# Fitting a nanobody to ribosomal protein S17

A strand surface that mixes greasy and charged side chains poses an awkward chemical problem: a binder has to cover the hydrocarbon without stranding polar groups away from water. The target here was the lysine-rich 30S ribosomal protein S17 from the Microgenomates group, and the binder was a 119-residue nanobody. All structures and outcomes below were computed, and none was measured in an assay.

Target sequence: MKIFIGKIISNKMNRAAIVEVSFVKKHPLYHKRMQIKRKIHAQNLIGAKNGDLVKITECRPLSKTISFKIQEVVS

Starting nanobody: QVKLQESGGGLVQPGESLTLSCAVSVRDLEPDVMGWYRQAPGKQREMVASIFIGGFPLYLDSVKGRFTVSRDNTKNTVKLQMNSLKPEDTAIYYCNALIVEDDRVNSYWGQGTQVTVSS

Structure prediction before any mutation:
Amino acid sequence: MKIFIGKIISNKMNRAAIVEVSFVKKHPLYHKRMQIKRKIHAQNLIGAKNGDLVKITECRPLSKTISFKIQEVVS
Amino acid sequence: QVKLQESGGGLVQPGESLTLSCAVSVRDLEPDVMGWYRQAPGKQREMVASIFIGGFPLYLDSVKGRFTVSRDNTKNTVKLQMNSLKPEDTAIYYCNALIVEDDRVNSYWGQGTQVTVSS
């Protein structure tokens, strides 16, 4: 089960949120640590607001694009 | 064990600068988020600045442009450069680290350092 910490950058009317997550990975060619940002669509049933730091967890797909949920605000 | 050691607080005049520093002692892990919170008397603790492991910073709106957060992942150190300090910045400043362990997000706090900006 995958979990991430990210920032809510947008809330949608249907309780969907866009969460921006940031990772560090080693670049396959340069062997340097690289920042990678991704936007993950997550269900926001707890009422977290734009700008909140949140834990998101993988869940059963709620739609073709939503397979994460906001579990809690972590700030 | 995770230990946080803060330094850099003090008493300053309005418009002056301070640098807060915090060393996060943790074995075999890098904190996913490090940052600074503050609490003034009679107020709730609020996030001032946070920075992800990948270097992406977040700021409280009222400190944007005046404060800069940075981290050194090799030393697990987080710093807060505070410029153009105002009396309303007076608070106890706490270092915070968020570490993802299994399915849990564990939050670790320092003891706090007082920042006082005279009025």

Residues are numbered sequentially along each chain, not by an antibody scheme. Every replacement was made in the nanobody, and each trial was built on and compared with the best design so far, the incumbent. The starting design had no reliably predicted binding position.

## Trial 1

With S50->D/L58->Y/R104->L, the modelled interface deteriorated. The replacements added an acid and an aromatic ring to CDR2 and removed a positive charge from CDR3. Neither design settled convincingly on the target, so contacts could not explain the difference.

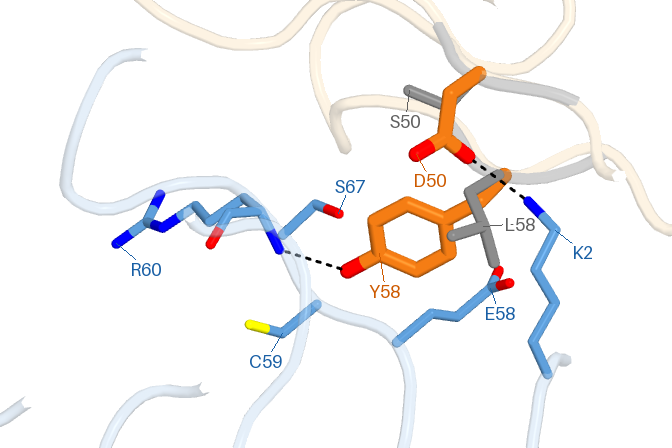
S50->D/L58->Y near target K2, E58 and R60, with the old binder overlaid on the new pose, old side chains gray, new ones orange and target residues blue. Dashes in these pictures mark polar contacts in a single prediction; the text counts only contacts that most of the models share.

## Trial 2

The predicted effect of I53->F/G54->H was negative. These neighboring rings added bulk to CDR2 and took away a flexible glycine. Placement remained uncertain, and the starting design stayed the incumbent.

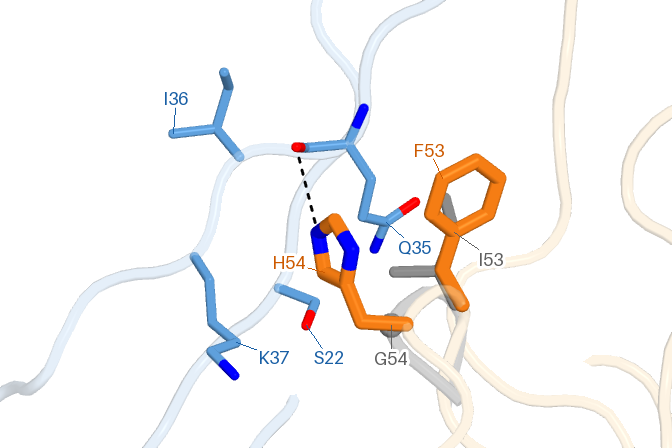
I53->F/G54->H near target S22, Q35 and K37, with the old binder overlaid on the new pose.

## Trial 3

F56->V/L58->Y/V100->L improved the modelled interface greatly and became the incumbent. The nanobody now had a defined position. In CDR2, V56 rested against target S22 and K37, while Y58 lay against target K7 and hydrogen-bonded to target E20. In CDR3, L100 met target I3.

Tyrosine plausibly suited its spot because its ring can cover a lysine's hydrocarbon stem while its hydroxyl serves a nearby acid. Still, no single replacement could take the credit, and Y58 had also been present in trial 1.

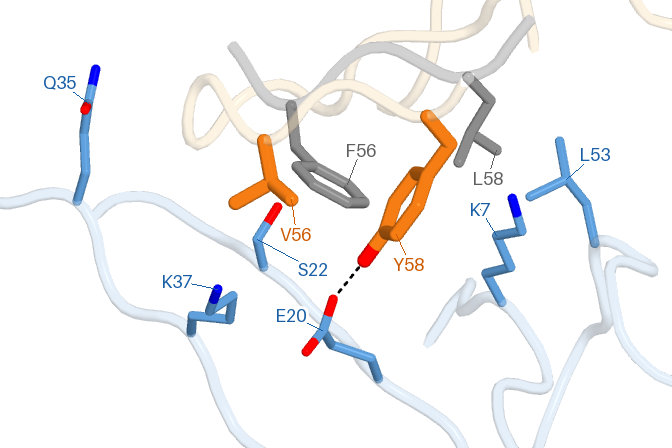
F56->V/L58->Y with target K7, E20, S22 and K37.

## Trial 4

F52->Y/G55->D/Y59->F was expected to reduce affinity sharply. Of these CDR2 residues, F52 had covered target I5, G6, S22 and L53, G55 had grazed target S22 and Q35, and Y59 had made no consistent contact. The variant lost its defined position. A hydroxyl forced into a largely nonpolar patch was one possible cause, and the new acid at 55 was another.

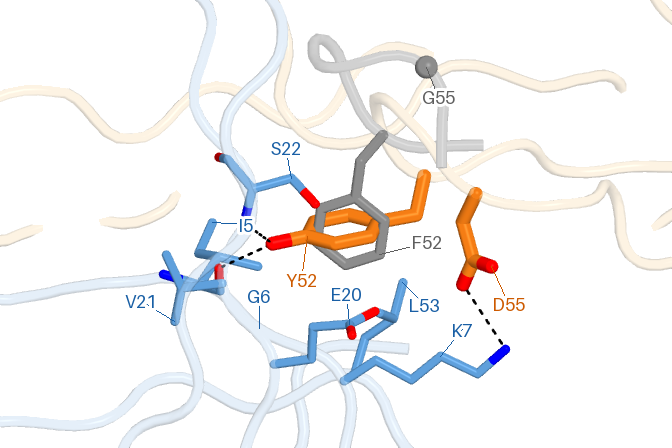
F52->Y/G55->D with target I5, G6, S22 and L53.

## Trial 5

Under F52->A/G55->L, the modelled interface deteriorated badly. No dependable placement remained. Alanine probably could not fill the space over target I5, G6 and L53, where glycine's lack of a side chain leaves room for a ring. Leucine at 55 may also have strained the loop.

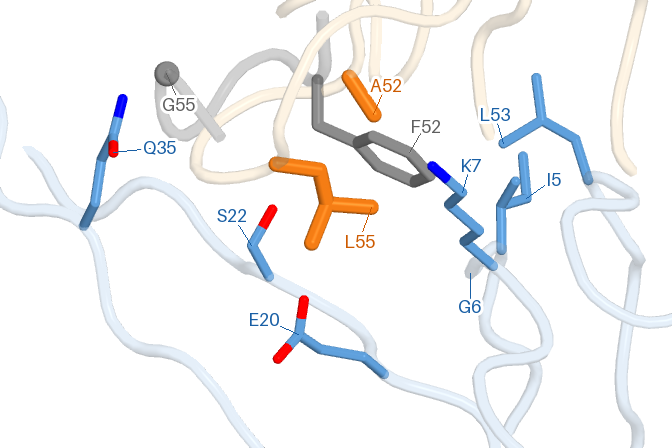
F52->A/G55->L with target I5, G6, Q35 and L53.

## Trial 6

G54->A alone had a positive predicted effect and was carried forward. The CDR2 glycine had made a backbone hydrogen bond to target Q35. Alanine kept that bond and added packing against target S22, F23 and Q35. Its methyl group apparently filled a small gap, and may have steadied the loop. The much larger histidine in trial 2 had been tested with another replacement on an unsettled design, so it set no firm size limit.

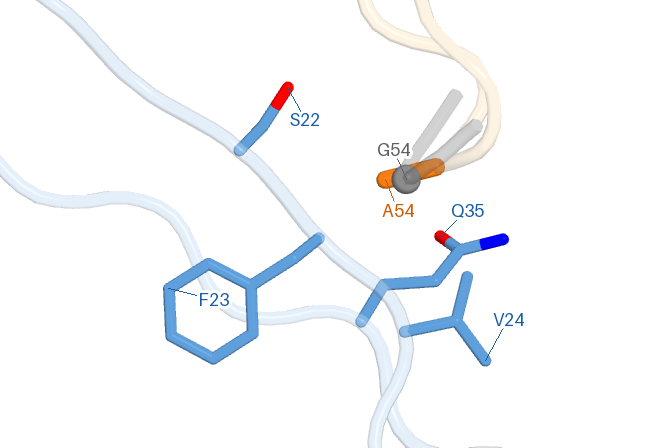
G54->A with target S22, F23 and Q35.

## Trial 7

The predicted effect of F52->Y/Y58->W/D103->Q was strongly negative. Previously, F52 had covered its nonpolar patch, Y58 had engaged target K7 and E20, and D103 in CDR3 had touched target I3 and made a backbone hydrogen bond to target K55. Afterwards the nanobody could not be placed reliably. Tryptophan lacks tyrosine's hydroxyl, but with so many contacts altered together, the cause stayed open.

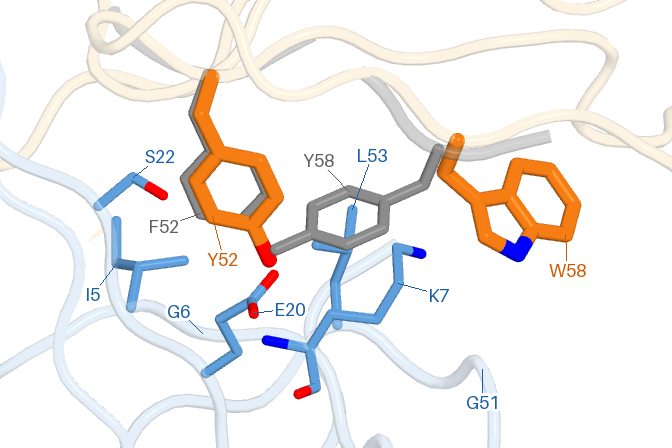
F52->Y/Y58->W with target I5, K7, E20 and L53.

## Trial 8

D32->N, a single replacement in CDR1, was expected to reduce affinity substantially. Both side chains lay against target I5, and the changes appeared over in CDR2. There A54 lost its contact with target F23 and its hydrogen bond to target Q35, and V56 left target S22, although I53 gained packing on target F23.

Aspartate and asparagine are nearly the same size. The negative charge may therefore have mattered, either by complementing a basic target or by holding the loops in shape.

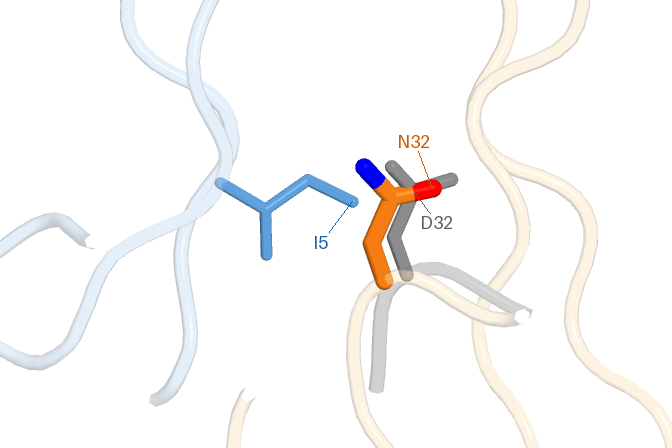
D32->N beside target I5.

## Trial 9

V56->Y left the modelled interface about as good as before, and the incumbent kept its valine. Tyrosine contacted the same target residues, S22 and K37, while the backbone hydrogen bond from A54 to target Q35 disappeared. The position evidently had room for a ring but drew no net benefit from it, which also cautioned against crediting trial 3 simply to removing F56.

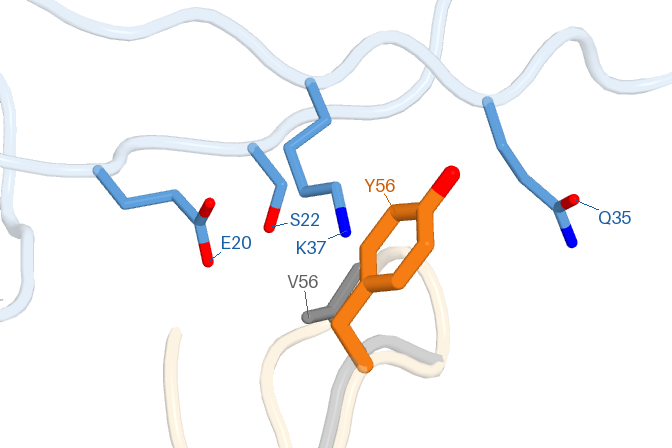
V56->Y with target S22, Q35 and K37.

## Trial 10

With L98->E/S107->R in CDR3, the modelled interface deteriorated severely. L98 had sat against target I5 and V74, whereas S107 had no lasting contact, and the variant had no trustworthy placement. Burying a carboxylate against aliphatic side chains costs hydration, making E98 the likelier culprit, though it was not tested alone.

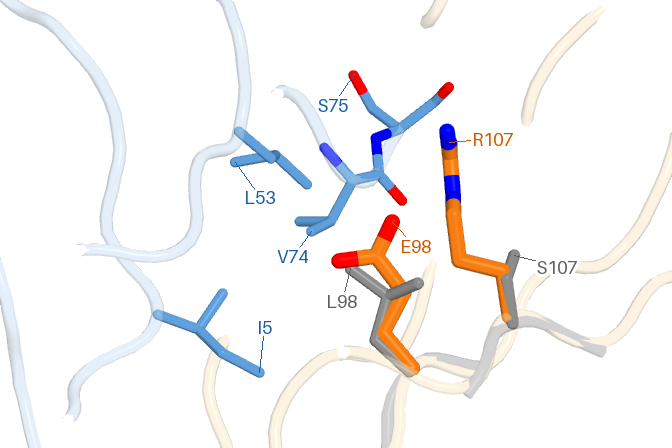
L98->E/S107->R with target I5 and V74, the variant overlaid on the earlier design's pose.

## Trial 11

E30->R/F52->Y had a large negative predicted effect. E30 in CDR1 had formed a salt bridge with target R33, so arginine there put like charges near each other. Tyrosine again added a polar group at the patch of target I5, G6 and L53. Either could have contributed to the loss of a defined position.

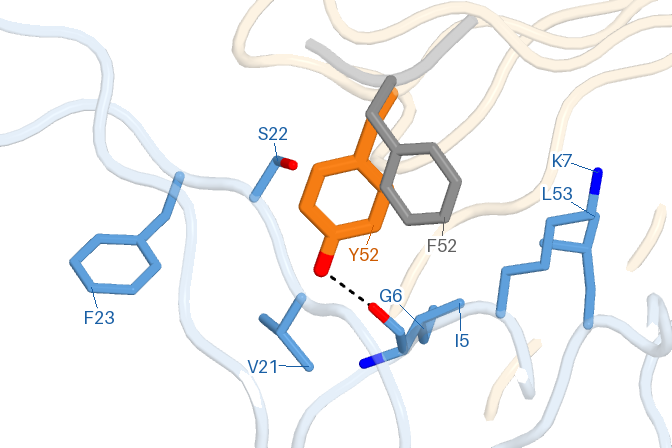
F52->Y with target I5, G6 and L53.

## Trial 12

Affinity was expected to fall steeply with V33->L/F52->Y/Y58->H. V33 in CDR1 had only brushed target I5 and L53, and a longer side chain may have crowded that area. Histidine at 58 offered less reach toward target E20 than tyrosine. The placement became unreliable, as in every variant carrying Y52, although that replacement always had company.

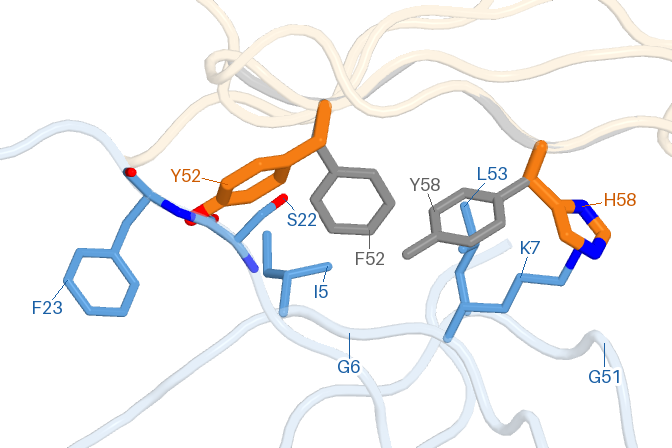
F52->Y/Y58->H with target I5, K7 and L53, the variant overlaid on the earlier design's pose.

## Trial 13

S50->R/F52->G made the modelled interface far worse. S50 had lightly touched target L53, beside the patch covered by F52, and the variant found no convincing position. Removing the ring while placing a long, charged side chain next to it probably left that hydrophobic surface poorly matched.

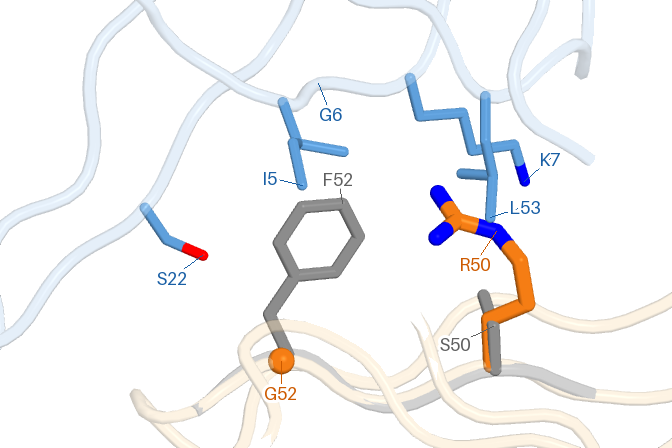
S50->R/F52->G with target I5, G6 and L53, the variant overlaid on the earlier design's pose.

## Trial 14

For Y58->Q/R104->L/S107->R, the predicted effect was heavily negative. R104 had made only glancing contact with target K55 and S107 nothing consistent, while Y58 had been well engaged with target K7 and E20. Glutamine can hydrogen-bond but has no flat ring to lay over a lysine. That might explain why the placement became uncertain, though the CDR3 replacements could not be excluded.

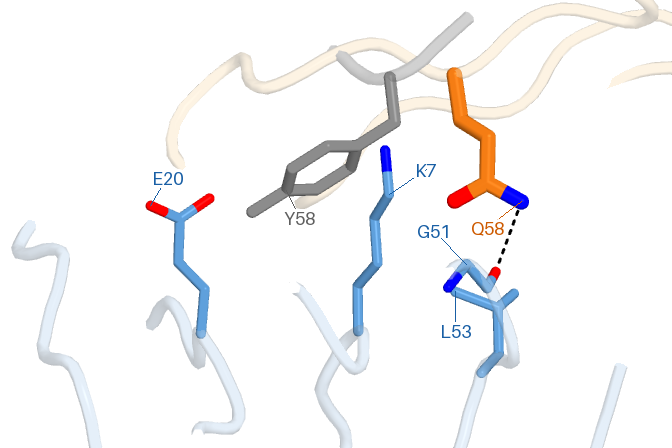
Y58->Q with target K7 and E20.

## Trial 15

The modelled interface deteriorated greatly with S50->A/Y59->R. Old and new residues alike just skimmed the target, position 50 at L53 and position 59 at K7. The losses came in CDR3, where L98 left target I5 and D103 left target I3. An indirect shift in loop shape or docking angle was possible, but the local contacts did not explain the result.

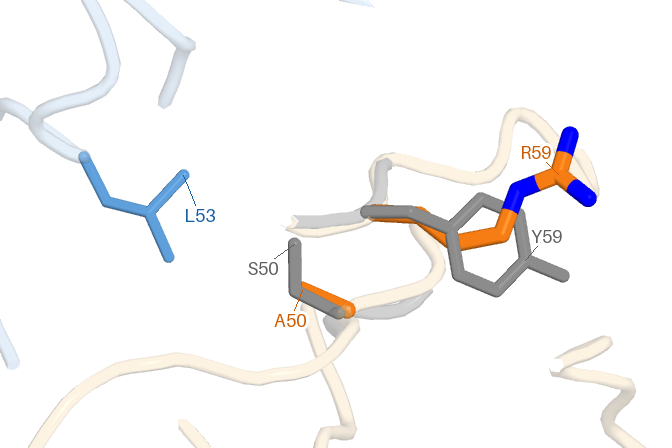
S50->A/Y59->R with target L53.

## Trial 16

I53->H/E101->R was expected to enhance affinity and became the incumbent. In CDR2, I53 had grazed target F23 and V24, and histidine grazed only V24. Position 101 in CDR3 had no persistent contact either way. Elsewhere, V56 gained packing on target Q35, while A54 lost its packing there, Y58 lost its packing on target E20, and the salt bridge from E30 to target R33 vanished. These contacts did not account for the gain, and neither replacement was isolated.

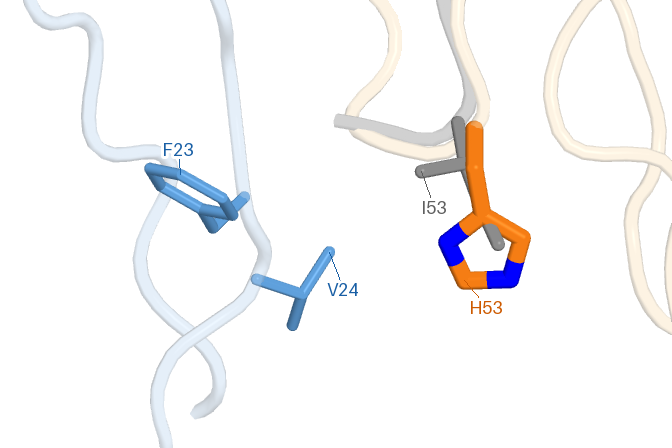
I53->H with target F23 and V24.

## The resulting design

The best design overall was the one from trial 16, carrying I53->H/G54->A/F56->V/L58->Y/V100->L/E101->R. Its interface was confidently predicted and far better than that of the start.

Final nanobody: QVKLQESGGGLVQPGESLTLSCAVSVRDLEPDVMGWYRQAPGKQREMVASIFHAGVPYYLDSVKGRFTVSRDNTKNTVKLQMNSLKPEDTAIYYCNALILRDDRVNSYWGQGTQVTVSS

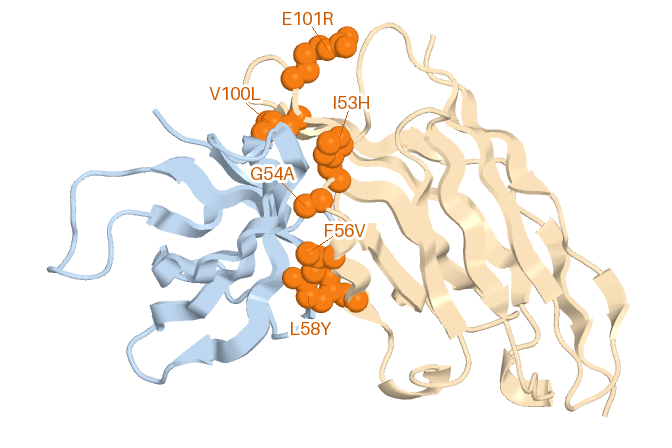
The whole final complex, with the target pale blue, the binder pale orange and the side chains that differ from the start as orange spheres.

## What this target wanted

The predictions favored nonpolar cover for the target's exposed strands. Nanobody F52 lay over target I5, G6 and L53, L98 and V105 met target I5 and V74, and L100 met target I3. The framework helped too, with M47 on target L53 and Y37 on target S75.

Around that center, the models favored a small alanine at 54, against target S22 and F23 with its backbone bonded to target Q35. They also favored tyrosine at 58 for target K7 and E20, and aspartate over asparagine at 32. Position 56 accepted valine or tyrosine. D103 supplied a backbone hydrogen bond to target K55, whereas the E30 salt bridge appeared dispensable.

The clearest thing to avoid was neutralizing D32. On the weaker evidence of combined replacements, the predictions also disfavored shrinking F52 or giving it a hydroxyl, putting a charge at 98, replacing Y58, and altering the lightly contacting 50 and 59 together.